# Reading a helical binder against a phage tail assembly chaperone

A tyrosine on one of the target's helices marked this site, with an oily patch on one side and charged side chains close by. The target was a phage tail assembly chaperone from Pseudomonadota, and we began with a two-helix minibinder of 65 residues.

Target: MFKIEDQPKLVEWPVSVNVPQDGGKIKKNTFTAEFELITQEELDAIYKDGGTDVDLLRQVLFNCTGVCDAEGKPIDFNDDLRDKLINIPYVRSALVAAYVECSHGKAAARKN

Starting binder: NHLTPKQRRGLRDQMEFAQEPRELFIAAVESAEDEEEAEEERQRFMLLMAFLLEQMMRIIEAAQQ

Co-folded model of the target and the binder:
Amino acid sequence: MFKIEDQPKLVEWPVSVNVPQDGGKIKKNTFTAEFELITQEELDAIYKDGGTDVDLLRQVLFNCTGVCDAEGKPIDFNDDLRDKLINIPYVRSALVAAYVECSHGKAAARKN
Amino acid sequence: NHLTPKQRRGLRDQMEFAQEPRELFIAAVESAEDEEEAEEERQRFMLLMAFLLEQMMRIIEAAQQ
């Protein structure tokens, strides 16, 4: 059964980050993001006005858990963390891919 | 029919963002533990690229109206 939501839908979704390593190798790390699933009209409004993935993520990324600083200490989510993650190319790409997975691609197949 | 300067900058930035993950995608597939993980990386990359293309096309279509 499919039911249309009356309110913004918030979804927790795993983010798989491909972290570059010495020698061209990859270390895959995972954290959890909480995204607001917006409508196509809302999405179009961001990009039509010259917005980018940065603007998308600023609007839809509500929380992150499982993110640590360079010393391995957990970081609580805040606006500074959001902006820091968005400004790292390989993290930004992982966040956008995760958003697309839960909203456009794999959301219907990924039930818990 | 014409993109505004802001829209042109946004599309340029989006094209750059689309190019950034290519080398990492190749390395991620090569680093996969098995074919299932490799296929997950391929699907993730294809979904990302399709999304980026769709958004650019919608911006262009809107500017032509």

Nobody measured binding; every structure and outcome here was predicted by computer. Each step was compared with the baseline, the best design up to that point. Throughout, the swapped residues are the binder's, and the partners they touch are the target's.

## S31N, Q43E and R58N

Ser31 grazed Ile26, Gln43 had no steady partner, and Arg58 formed a salt bridge with Asp44. When we introduced these swaps, what we saw was tighter predicted binding, and all were carried forward.

Asn31 hydrogen-bonded to the Gly24 backbone, and Glu43 paired with Arg110. Asn58 hydrogen-bonded to Asp44 and leaned against Lys48. The new polar contacts probably outweighed the lost salt bridge, though no single swap could take the credit.

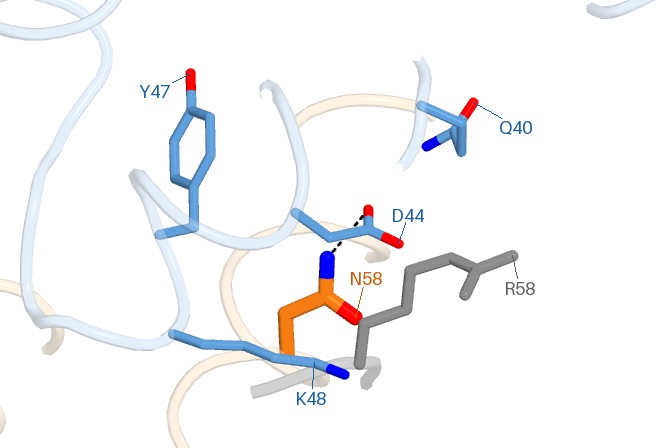
R58N beside the target's Asp44, Tyr47 and Lys48, with the old side chain gray, the new one orange and target residues blue. Each close-up shows one of several predicted models, with close polar atoms joined by dashes; a bond that most other predictions lack is treated as absent in the text.

## A28W, R44Q and N58D

Ala28 brushed Asn18 and Ile26, Arg44 met Ala97 and paired with Glu101, and Asn58 bonded to Asp44. With these swaps in place, the binder was predicted to underperform the baseline badly.

Trp28 gained contact with Asn18 and Ile26, but Gln44 reduced the salt bridge to a hydrogen bond. Asp58 set a negative charge beside Asp44, and that repulsion was a plausible culprit.

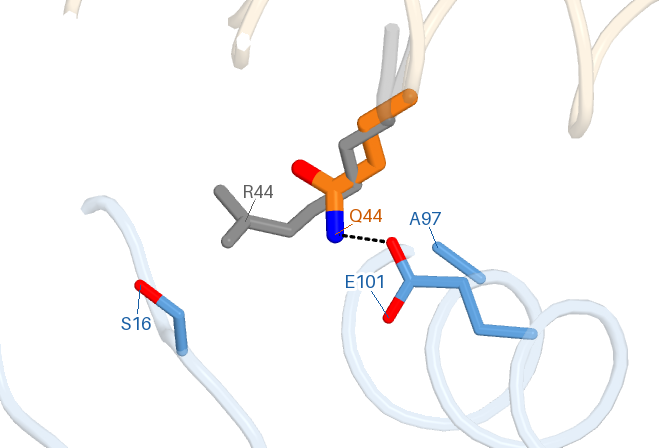
R44Q with the target's Ser16, Ala97 and Glu101.

## K6N, F51M and N58D

Lys6 paired with Asp49, and Asn58 bonded to Asp44. Phe51, on the second helix, nestled among Leu43, Tyr47, Leu56, Val96 and Val100. Here was the takeaway: computed binding deteriorated sharply.

Met51 reached only Tyr47 and Val96, suggesting that a slender chain could not fill the hollow as a ring had. Asn6 traded the salt bridge for a backbone hydrogen bond, and Asp58 again faced a like charge.

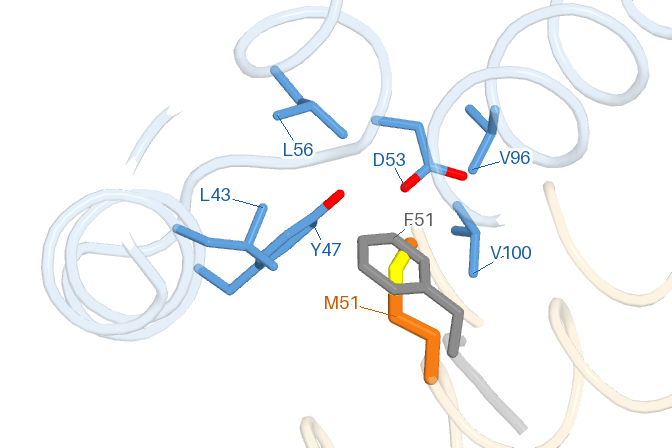
F51M among the target's Leu43, Tyr47, Leu56, Val96 and Val100.

## E37F and L47A

Glu37 paired with Lys28, while the binder's Leu47 lay against Val100, Glu101 and Ala109. In terms of predicted binding, these swaps made the design inferior to the baseline.

Phe37 found no lasting partner, and Ala47 only skimmed Val100. We had given up both a charge pair and some nonpolar cover, and either could explain the decline.

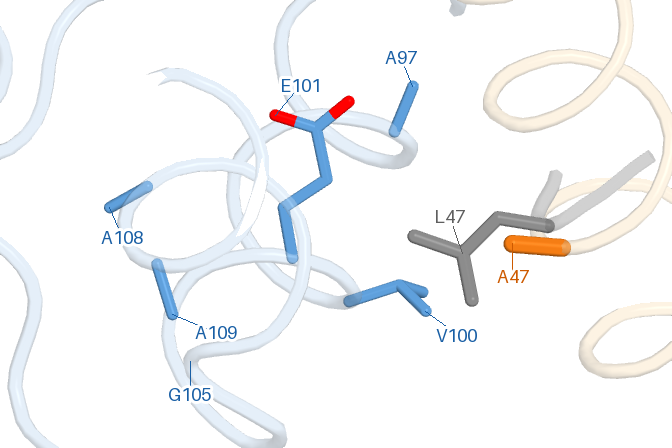
L47A near the target's Val100, Glu101 and Ala109.

## E20A, L24F and E41I

Glu20 touched Pro89 and paired with Arg92. Leu24 rested against Asn18, Pro20 and Tyr90, while Glu41 bonded to Asn18 and paired with Lys28. Taken together, the swaps appeared in the model to disfavor binding strongly.

Phe24 met Pro20, Pro89 and Tyr90, but Ala20 hardly reached Pro89 and Ile41 lost touch with the target. The binder's Glu37 also let go of Lys28. Stripping away these salt bridges likely did the damage.

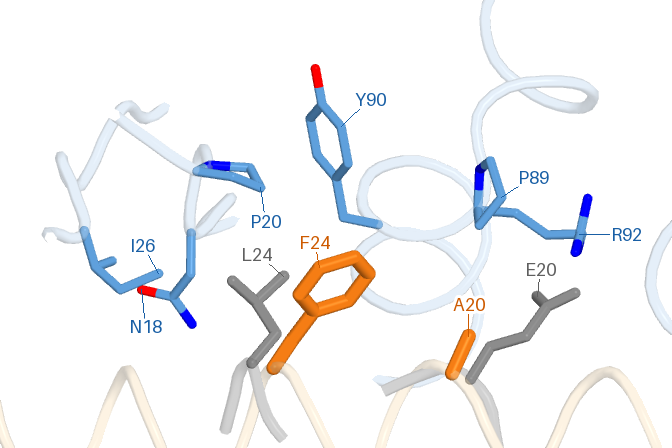
L24F and E20A with the target's Pro20, Pro89, Tyr90 and Arg92.

## E37L, L47F and E54K

Glu37 paired with Lys28, Leu47 covered Val100, Glu101 and Ala109, and Glu54 sat near the like-charged Asp44. This variant was predicted to leave the binder less able to bind the target.

Lys54 formed a salt bridge with Asp44, but Leu37 abandoned Lys28, and Phe47, for all its bulk, scarcely met Val100. The new charge pair apparently could not cover those losses.

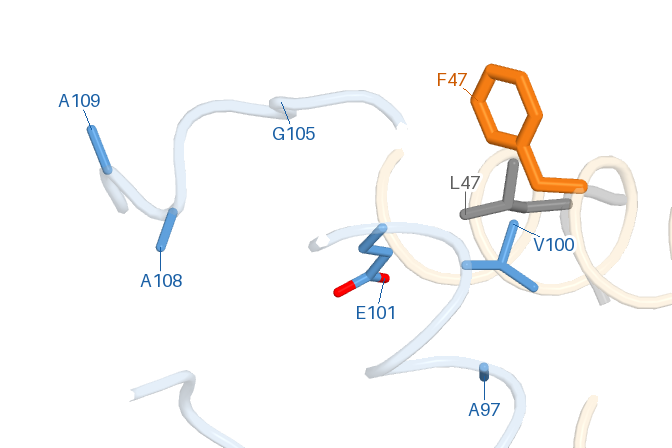
L47F near the target's Val100, Glu101 and Ala109.

## R44K, Q55R and I59M

Arg44 touched Ala97 and paired with Glu101, but lay near the positive Lys28. Gln55 and Ile59 both leaned on Tyr47. Once we made these swaps, the model showed tighter binding, and this became the baseline.

Lys44 kept Ala97 and shed both the salt bridge and the repulsion. Met59 stayed on Tyr47. Arg55 lay along Leu43 and Tyr47 and paired with Asp44. Arginine plausibly suited this spot, its long stem covering nonpolar surface while its tip met the acid, though it was never tried alone.

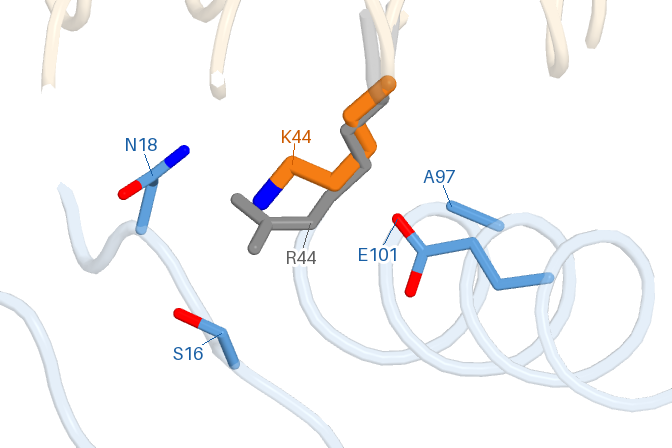
R44K with the target's Asn18, Ala97 and Glu101.

## Q7Y and A62P

Gln7 hydrogen-bonded to the backbone of Lys48, and Ala62 sat against the same residue. With these swaps in place, the binder fell far below the baseline in predicted binding.

The model could not place it reliably, so we had no new contacts to read. Proline tends to disrupt helices, and tyrosine might not reproduce glutamine's hydrogen bond, but both explanations remained conjecture.

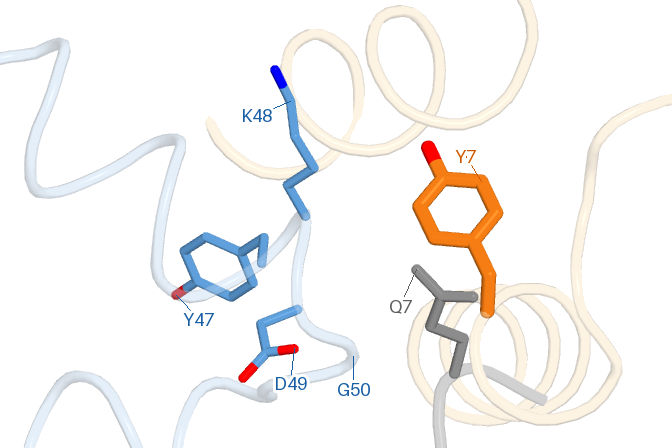
Q7Y near the target's Lys48, Asp49 and Gly50.

## Q14K, F51E and M59Y

Gln14 touched Tyr47 and Thr52 and hydrogen-bonded to both the backbone and side chain of Asp53. Phe51 filled the oily hollow, and Met59 rested on Tyr47. The takeaway this time was that predicted binding deteriorated severely.

No trustworthy arrangement of the complex emerged. Burying glutamate among leucines and valines would be costly, although disturbing the bonds to Asp53 or crowding Tyr47 could also have contributed.

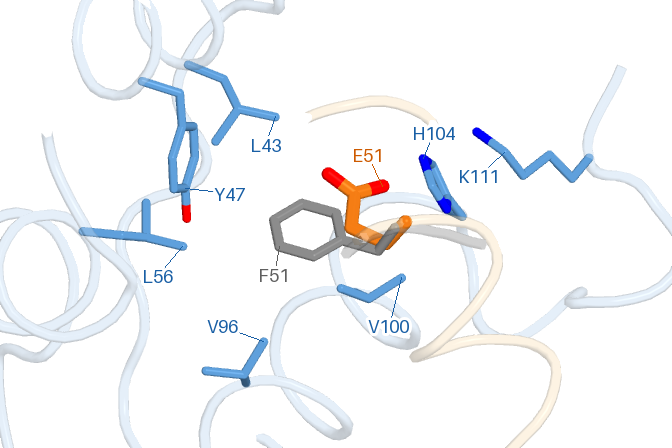
F51E with the target's Leu43, Leu56, Val96 and Val100.

## F17N and E43A

Phe17, on the first helix, spread across Thr52, Asp53, Val54 and Arg92. Glu43 by now paired with Lys106. As for binding the target, these swaps were predicted to make the design far inferior to the baseline.

Asn17 merely grazed Arg92, and Ala43 exchanged its salt bridge for contact with Ala109. Losing the ring's broad footprint was probably expensive, though we could not separate that from the lost charge.

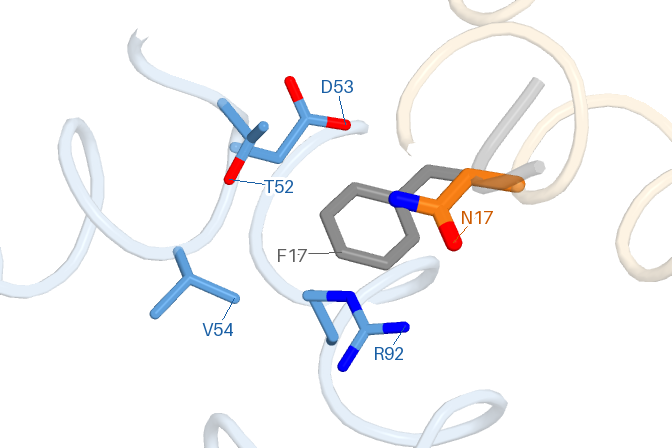
F17N with the target's Thr52, Asp53, Val54 and Arg92.

## L24F and N58V

Leu24 touched Pro20 and Tyr90, while Asn58 lay against Asp44 and Lys48. Taken as a pair, the swaps appeared to favor binding in the prediction, and both joined the baseline.

Phe24 extended its reach to Pro89, and Val58 kept the same neighbors without adding charge. Aromatic rings often sit well against prolines, which may have helped. L24F's earlier poor showing therefore probably reflected the glutamate swaps that accompanied it.

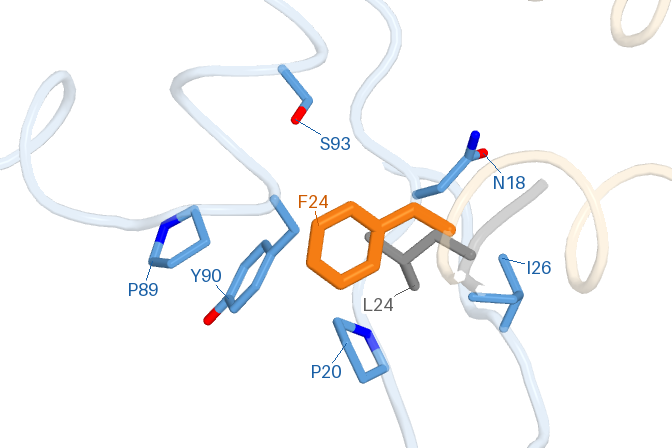
L24F among the target's Pro20, Pro89 and Tyr90.

## E20K and F24L

Glu20 touched Pro89 and paired with Arg92, and Phe24 spanned Pro20, Pro89 and Tyr90. This variant was expected to leave the binder less able to hold the target.

Lys20 stayed against Pro89 but could not pair with a positive arginine, and Leu24 fell short of Pro89. Both the reversed charge and the smaller side chain may have loosened this patch.

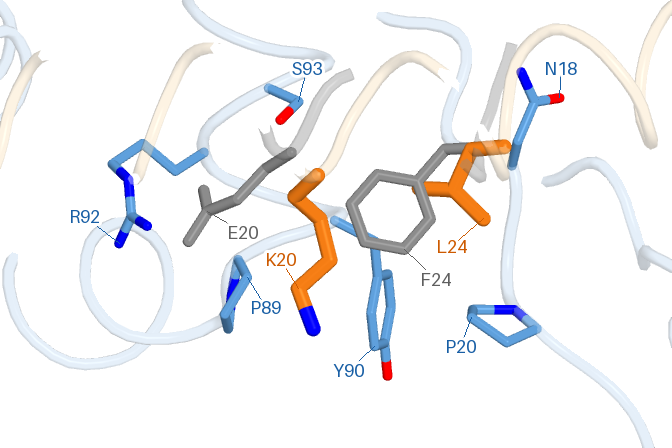
F24L and E20K with the target's Pro20, Pro89, Tyr90 and Arg92.

## I26E, E40R and M57A

Ile26 and Met57 of the binder had no steady partners, and Glu40 only brushed Arg110. When we introduced these swaps, predicted binding stayed about level, and we kept the existing baseline.

None of the new side chains engaged the target consistently, which probably explained why such large chemical changes mattered so little.

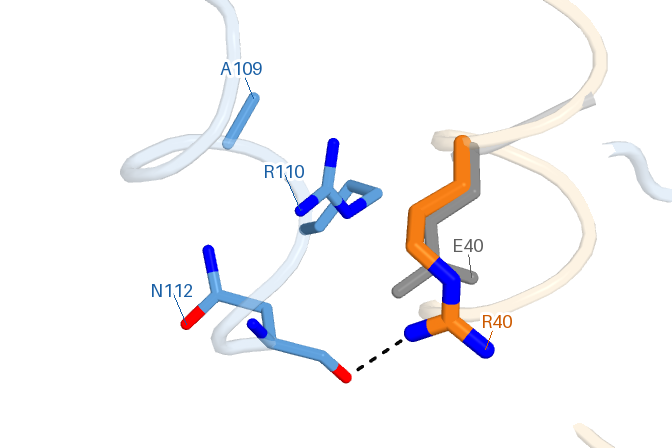
E40R near the target's Ala109, Arg110 and Asn112.

## E41D and E43P

Glu41 bonded to Asn18 and paired with Lys28, while Glu43 paired with Lys106. With these swaps in place, the binder underperformed the baseline by a wide computed margin.

The shorter Asp41 kept Lys28 but missed Asn18, and the binder's Glu37 lost its own bridge to Lys28. Pro43 had no steady partner and, in mid-helix, may also have distorted the backbone.

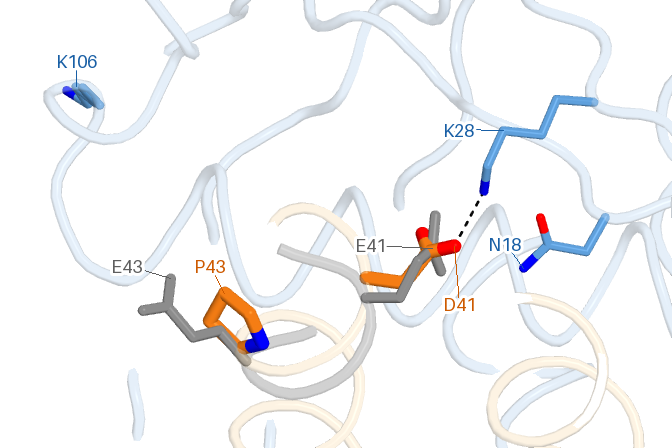
E41D and E43P with the target's Asn18, Lys28 and Lys106.

## E20Q, E54K and M56I

Glu20 met Pro89 and paired with Arg92, while Glu54 and Met56 had no lasting contacts. The takeaway here was that modelled binding held roughly steady, so the baseline stayed.

Gln20 hydrogen-bonded to Arg92, and Lys54 and Ile56 remained unengaged. Position 20 thus seemed able to do without a charge, provided it could still bond to the arginine.

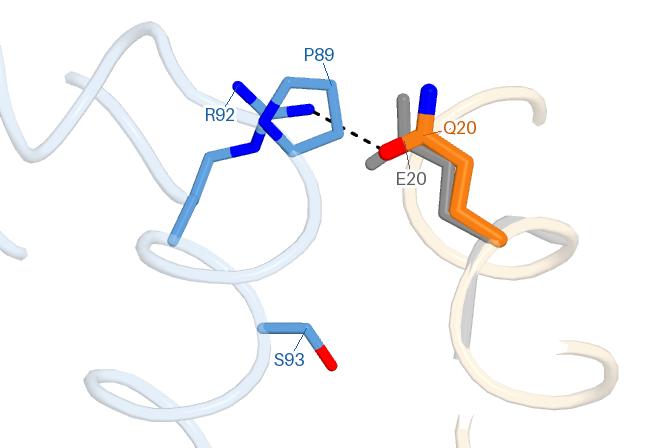
E20Q with the target's Pro89, Arg92 and Ser93.

## Q7H, L48S and A62D

Gln7 bonded to the Lys48 backbone and touched Gly50, the binder's Leu48 covered Val96 and Ala97, and Ala62 met Lys48. In terms of predicted binding, these swaps left the design far inferior to the baseline.

His7 rested against Asp49 without the old hydrogen bond, and Ser48 hardly reached Ala97. Asp62 gained a bond to the Asp49 backbone, apparently too little to offset that lost bond and the uncovered nonpolar surface.

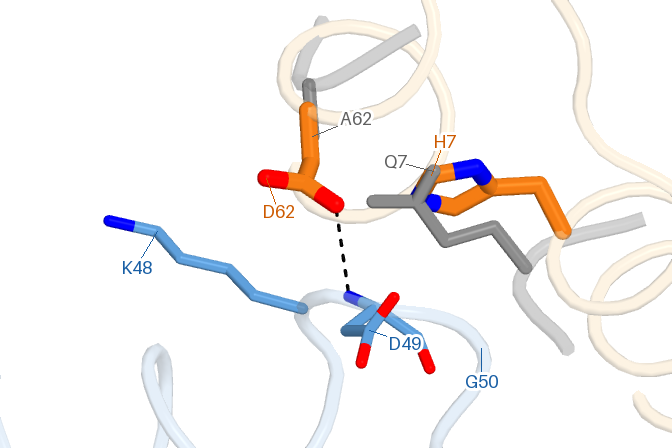
Q7H and A62D with the target's Lys48, Asp49 and Gly50.

## What this target wants from a binder

The best design came from the L24F and N58V step, and it also carried S31N, Q43E, R44K, Q55R and I59M. It was predicted to bind far better than the start, with a confidently modelled interface.

Final binder: NHLTPKQRRGLRDQMEFAQEPREFFIAAVENAEDEEEAEEEREKFMLLMAFLLERMMVMIEAAQQ

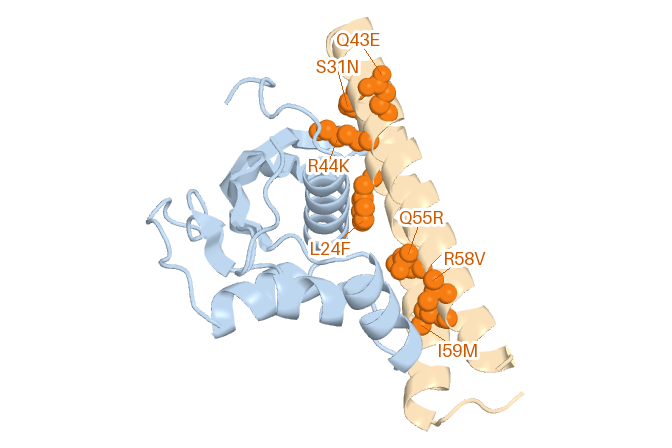
The whole final complex, with the target pale blue, the binder pale orange and side chains that differ from the start as orange spheres.

Because swaps came in groups, the lessons for individual positions remained inferences. The predictions favored a nonpolar center on the binder: Phe51 in the hollow lined by the target's Leu43, Leu56, Val96 and Val100, Phe17 over Thr52 and Val54, and Phe24 against the prolines and Tyr90. Leucines were preferred at binder positions 47 and 48, and the best design held the target's Tyr47 with Gln14, Arg55 and Met59.

Around that center, the predictions favored matched polar partners. The binder's Gln7 and Gln14 bonded to the target's backbone, its Glu37, Glu41 and Glu43 met lysines, and its Lys6 and Arg55 met aspartates. At position 20, glutamate or glutamine served the target's Arg92.

The designs that fared poorly in the model had shrunk the central side chains or made them polar, removed the bonds to the target's Lys28 or Arg92, put proline in the second helix, or set an acid at binder position 58 beside the target's Asp44. Those are the changes the predictions would have us avoid.